Biochemist: The target is ribosome hibernation promoting factor from Phycisphaerales: MQIQVNPGDVDHSDAIETFVEEQVTHALRHHAEQVTRVEVHLRDMNGPKSGKDKRCMIEVRLAGHDPIAVEEDATSLYDAITKAAGKLQRAVQRKIERHEAHKSTP

The starting minibinder is: SKYKITAEVHEKSEDGGILFEVTAIDKNGKTYTFAVVYDENEETATIIQKRNGKIYPREAKIPRSDKIEEIKKQIIKAVEEVLEEQ

Backbone model:
Amino acid sequence: MQIQVNPGDVDHSDAIETFVEEQVTHALRHHAEQVTRVEVHLRDMNGPKSGKDKRCMIEVRLAGHDPIAVEEDATSLYDAITKAAGKLQRAVQRKIERHEAHKSTP
Amino acid sequence: SKYKITAEVHEKSEDGGILFEVTAIDKNGKTYTFAVVYDENEETATIIQKRNGKIYPREAKIPRSDKIEEIKKQIIKAVEEVLEEQ
């Protein structure tokens, strides 16, 4: 599984990049063999429209399935990343499990 | 101590998570970087290292010697000291 982190215009740091990669790796741990590529995009949206001015978008390419993309906004990068990773885990799990259930129906 | 450790708060979650950026410098001046995630509610710390584009702890190729345990102890101590100063 290859993870690319694109920090965009946020303050780049090794700690944020490391945290993102750990969160994505954990979220996809049960389906790692099917994940071919992950792209993460971080953004500071420059404006407290709602106080949620940090964005994490995650796109996953899965062998044998259409790509999945999730996105979360939050007041901190920490929260945007953790929320997006959780959403990703649920979305990937549902997509793969539905596919395998169709194959295994008696 | 065998390492000079610097810990700084980088991000805070609304739910009590704190991300630290941690740098360790050995006696030869070689640097190592870590992310440490502290959960204020559970009072637990998780040390995460990235080396050569890979995430540890899964692929930690740091020697399995007393040096590994010593650096982890020093990292936790540094994080605790920053927390106490708040």

Structural biologist: Every structure and effect here comes from comparing computed predictions, not from measurement.

Biochemist: What does Ser1→Glu/Ser13→Thr do to the binder?

Structural biologist: It is predicted to be harmless but no help, so the starting design remains the incumbent. Position 1 has no steady contact either way. In a binder loop, Thr13 keeps serine's contact with target Tyr78 but loses its hydrogen bond to target Asp79.

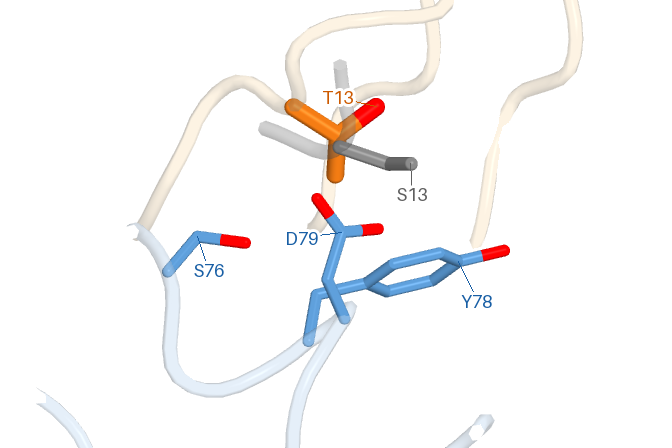
Ser13→Thr, with the old side chain gray, the new one orange, and target Ser76, Tyr78 and Asp79 blue. Each close-up shows one of several predicted models, with close polar atoms joined by dashes; the text goes by what most predictions agree on, which may be fewer bonds.

Biochemist: And Thr33→Ile?

Structural biologist: That candidate outperforms in silico and becomes the incumbent. On strand 3, threonine only grazes target Asp14, whereas isoleucine rests against it, probably helped by its larger nonpolar surface.

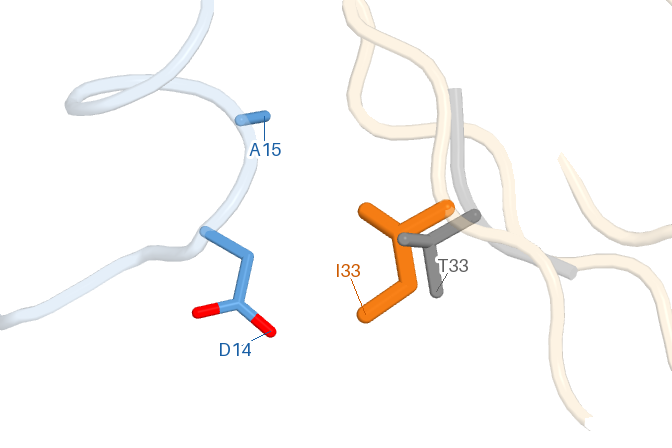
Thr33→Ile beside target Asp14 and Ala15.

Biochemist: How about Glu11→Asp/Lys12→His/Ile18→Ala?

Structural biologist: The set is computed to be strongly unfavorable and is dropped. The two loop positions retain hydrogen bonds around target Ser76 and Leu77, and position 18 still just brushes target Tyr78. However, binder Leu19 loses target Tyr78, and binder Ile33 loses target Asp14. Shrinking residue 18 may unsettle the sheet, though no edit is isolated.

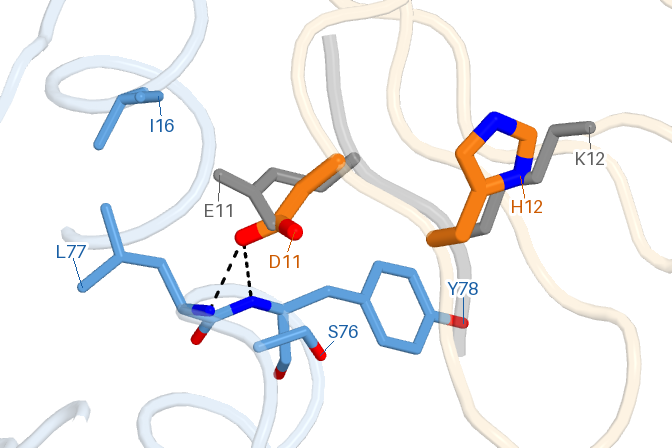
Glu11→Asp/Lys12→His with target Ile16, Ser76, Leu77 and Tyr78.

Biochemist: What happens with Thr46→Lys?

Structural biologist: It underperforms badly in silico, so the incumbent stays. Threonine on strand 4 has no steady partner, while lysine forms a salt bridge with target Glu22. Meanwhile, binder Lys50 and Ile55 lose their packing against target Glu21 and Glu22, respectively, which may outweigh the new charge pair.

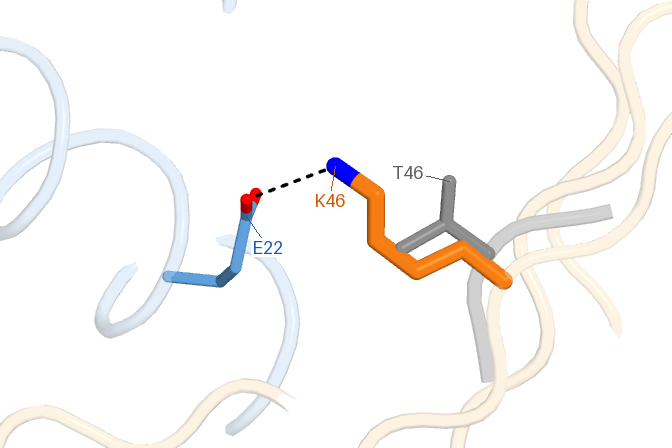
Thr46→Lys beside target Glu22.

Biochemist: And Lys12→Arg/Glu21→Gln/Lys50→Arg?

Structural biologist: This is predicted to diminish binding sharply and is not kept. Position 12 retains its backbone hydrogen bond to target Ser76. Binder residue 21 switches its hydrogen bond from the target's Ala15 backbone to target Ser13. Arg50 pairs with target Glu17 as well as Glu21, but lacks lysine's packing. These contacts don't explain so large a drop.

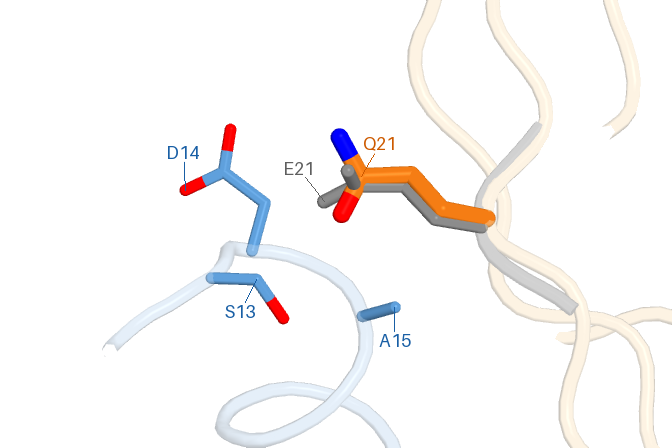
Glu21→Gln with target Ser13, Asp14 and Ala15.

Biochemist: What of Val9→Lys/Ser13→Gly/Gly17→Lys?

Structural biologist: Together they are computed to be favorable, and all carry forward. Position 9 makes no steady contact, Lys17 only skims target Tyr78, and Gly13 gives up serine's packing there. The benefit may come from a rearranged loop: binder Glu14 gains a salt bridge to target Lys83, and binder Asp15 a hydrogen bond to target Tyr78, although bonds to target Ser76 and Leu77 disappear.

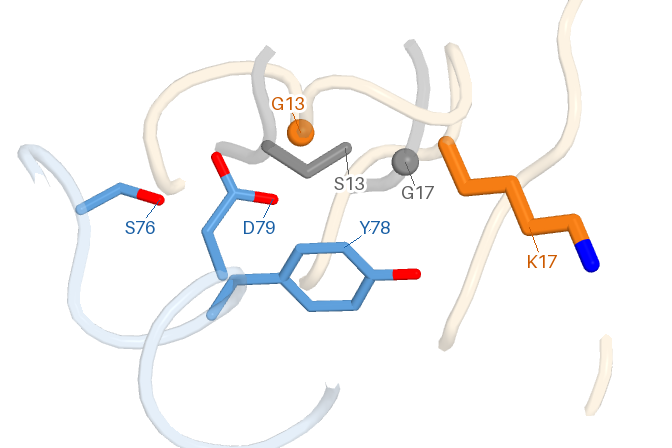
Ser13→Gly/Gly17→Lys with target Ser76, Tyr78 and Asp79.

Biochemist: How does Ile33→Thr/Arg58→Lys/Lys67→Tyr fare?

Structural biologist: It is computed to be neutral, leaving the incumbent in place. Thr33 keeps target Asp14 but loses Ala15, Lys58 lacks arginine's salt bridge to target Glu22, and position 67 has no steady partner. Binder Lys17 settles against target Tyr78, possibly compensating.

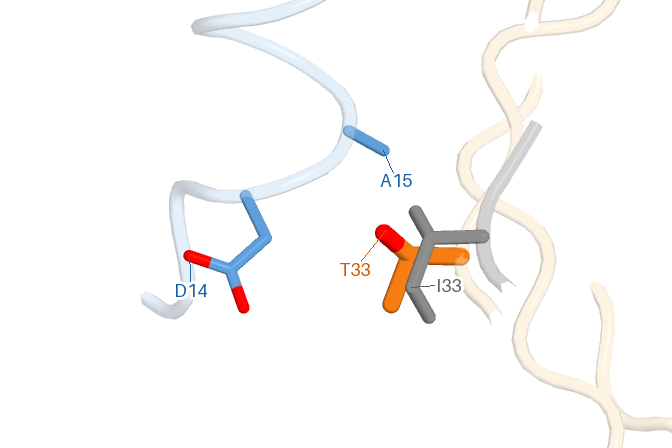
Ile33→Thr beside target Asp14 and Ala15.

Biochemist: And Glu14→Tyr/Ile33→Phe?

Structural biologist: The pair is predicted to be very harmful and is discarded. The binder can no longer be placed reliably. Tyrosine cannot reproduce Glu14's salt bridge to target Lys83, and phenylalanine may be too bulky beside target Asp14 and Ala15. Either could be responsible.

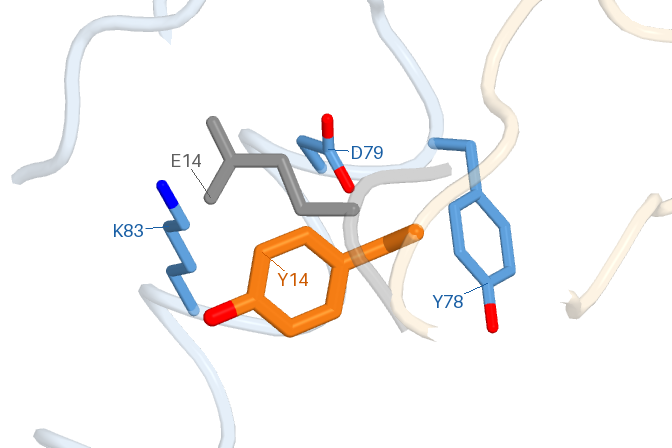
Glu14→Tyr laid onto the earlier pose, with target Tyr78, Asp79 and Lys83.

Biochemist: What about Glu21→Asp/Ile48→Glu?

Structural biologist: This candidate falls far behind the incumbent in silico, with no dependable docking arrangement. Aspartate may be too short to keep binder Glu21's hydrogen bond to target Ser13. Glu48 puts a negative charge where isoleucine lies against target Thr18, Phe19 and Glu22, plausibly trading packing for repulsion.

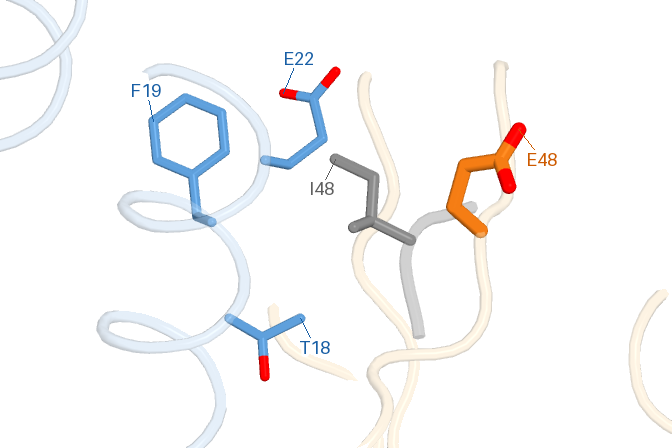
Ile48→Glu laid onto the earlier pose, with target Thr18, Phe19 and Glu22.

Biochemist: And Leu19→Phe/Ala35→Ser/Arg58→Glu?

Structural biologist: The combination is computed to be highly unfavorable, so none is kept. In the incumbent, these positions meet target Phe19, Tyr78 and Glu22. Here the binder sits differently: its Phe19 contacts target Glu59, Pro67, Ile68 and Ala69, and its Ser35 hydrogen-bonds to that Glu59. Added polarity at 35 or charge reversal near target Glu22 might disfavor the original site.

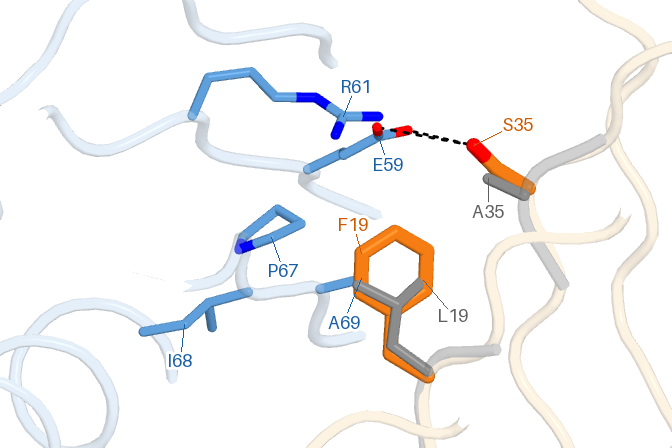
Leu19→Phe/Ala35→Ser, with the old binder laid onto the new pose beside target Glu59, Arg61, Pro67, Ile68 and Ala69.

Biochemist: What does Leu19→Phe do alone?

Structural biologist: It is predicted to boost binding and joins the incumbent. On strand 2, the ring keeps leucine's contacts with target Phe19 and Tyr78 and adds Ile16, while binder Val37 also reaches Tyr78. An aromatic side chain seems to fill this hydrophobic patch better. The previous candidate's drop therefore appears to involve its other edits.

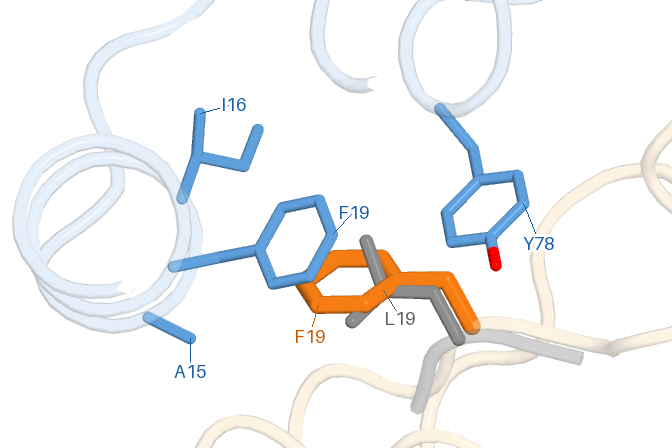
Leu19→Phe among target Ala15, Ile16, Phe19 and Tyr78.

Biochemist: And Phe19→Glu?

Structural biologist: Predicted binding diminishes drastically, so phenylalanine stays. No trustworthy placement emerges. A carboxylate facing target Ile16, Phe19 and Tyr78 would presumably shed water without finding a compensating charge.

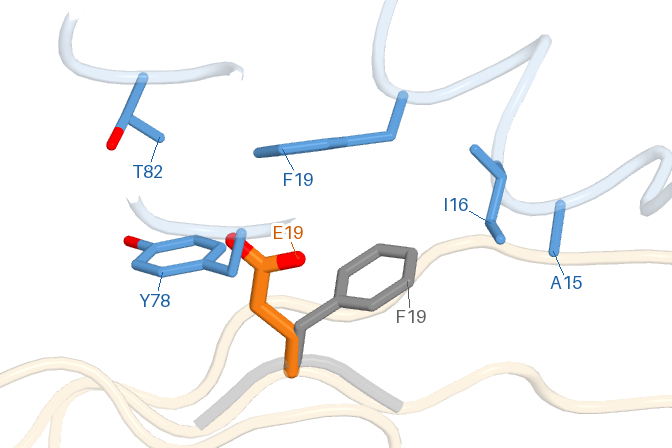
Phe19→Glu laid onto the earlier pose, with target Ala15, Ile16, Phe19, Tyr78 and Thr82.

Biochemist: How about Thr46→Lys/Pro57→Thr?

Structural biologist: The pair is predicted to be helpful and gives a new incumbent. Lys46 again bridges to target Glu22, while Thr57 on strand 5 largely withdraws from proline's contact with that residue. Since Lys46 alone underperforms in the earlier candidate, the bridge is not sufficient. Threonine may make room for it, but the intervening edits could also matter.

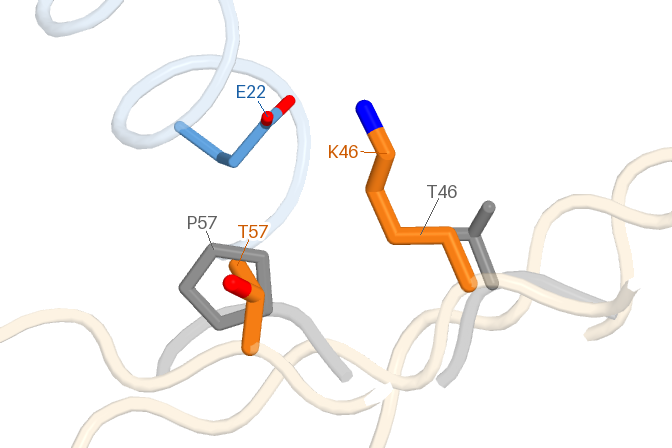
Thr46→Lys/Pro57→Thr beside target Glu22.

Biochemist: What comes of Lys17→Pro?

Structural biologist: It underperforms severely in silico and is rejected. Lysine has only a glancing contact with target Tyr78, and proline has no steady one, yet binder Glu14 loses its packing against target Asp79 and its salt bridge to target Lys83. Proline's restricted backbone probably reshapes the loop.

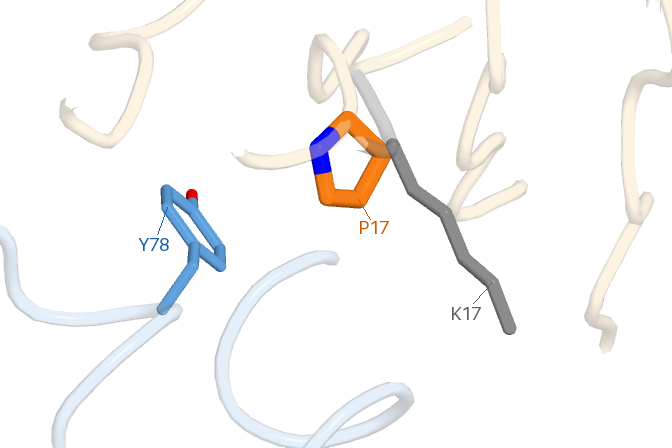
Lys17→Pro near target Tyr78.

Biochemist: And Lys17→Arg/Ile33→Leu/Ile48→Val?

Structural biologist: These are computed to be markedly unfavorable, and the incumbent holds. Arg17 gains a salt bridge to target Asp79, but binder Asp15 loses its hydrogen bond and packing with target Tyr78. Leu33 still meets target Asp14 and Ala15, and Val48 target Thr18 and Glu22. The loop change is a plausible cause, though subtler differences in fit may contribute.

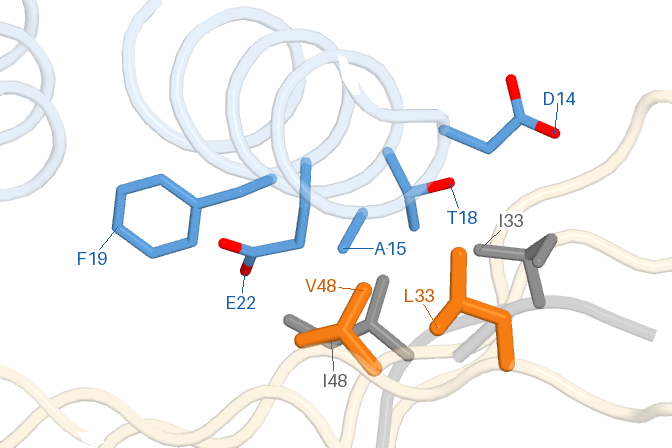
Ile33→Leu/Ile48→Val with target Asp14, Ala15, Thr18, Phe19 and Glu22.

Biochemist: What about Asp15→Glu/Ile33→Met?

Structural biologist: That candidate underperforms in silico and is set aside. Met33 keeps isoleucine's partners, but the longer Glu15 loses aspartate's hold on target Tyr78. Binder Glu21 picks up a hydrogen bond to that tyrosine, while binder Phe19, Ala35 and Val37 lose some hydrophobic packing. Length may matter at 15, although the edits are not separated.

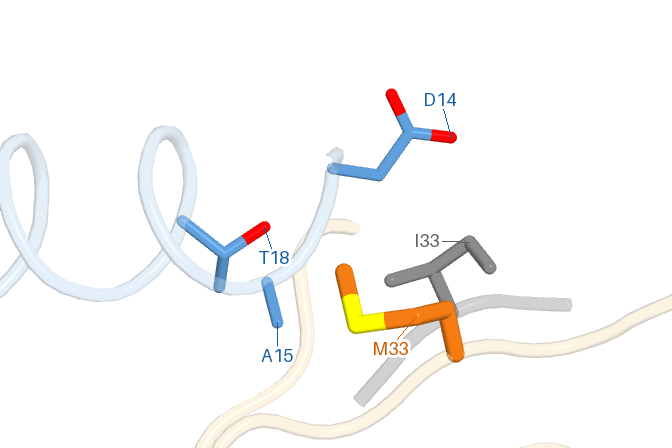
Ile33→Met with target Asp14, Ala15 and Thr18.

Biochemist: Which design is best overall?

Structural biologist: The incumbent carrying Val9→Lys/Ser13→Gly/Gly17→Lys/Leu19→Phe/Thr33→Ile/Thr46→Lys/Pro57→Thr far outperforms the start in silico, with a confidently predicted interface. Its sequence is: SKYKITAEKHEKGEDGKIFFEVTAIDKNGKTYIFAVVYDENEETAKIIQKRNGKIYTREAKIPRSDKIEEIKKQIIKAVEEVLEEQ

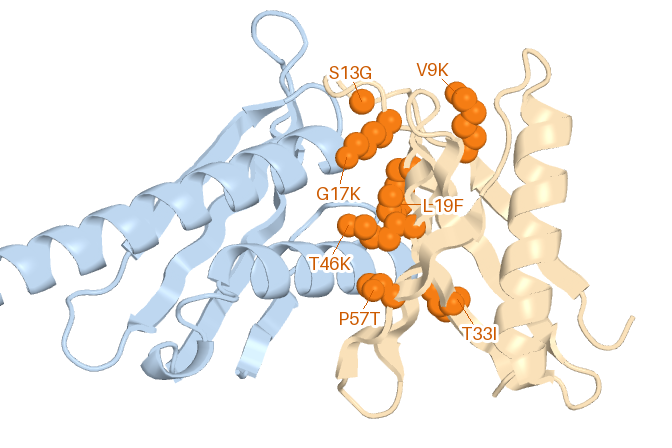
The final complex, with the target pale blue, the binder pale orange, and side chains differing from the start as orange spheres.

Biochemist: What does this target want from a binder?

Structural biologist: The predictions favor a nonpolar sheet face, with binder Phe19 against target Ala15, Ile16, Phe19 and Tyr78, supported by the binder's Ile33, Ala35, Val37, Ile48 and Ile55. Around it, they favor binder Glu21 hydrogen-bonding to target Ser13, and binder Lys50 and Lys46 pairing with target Glu21 and Glu22, with Lys46 favored only in the design that also has Thr57. In the loop, they favor acidic Glu14 and Asp15, positioned to reach target Lys83 and Tyr78.

They argue against an acid at binder position 19 and proline at 17. Less certainly, because those edits come in combinations, they discourage acids at 48 or 58, aromatics at 14 or 33, and a longer side chain at 15. An added salt bridge is no guarantee of a predicted gain when existing packing or hydrogen bonds are lost with it.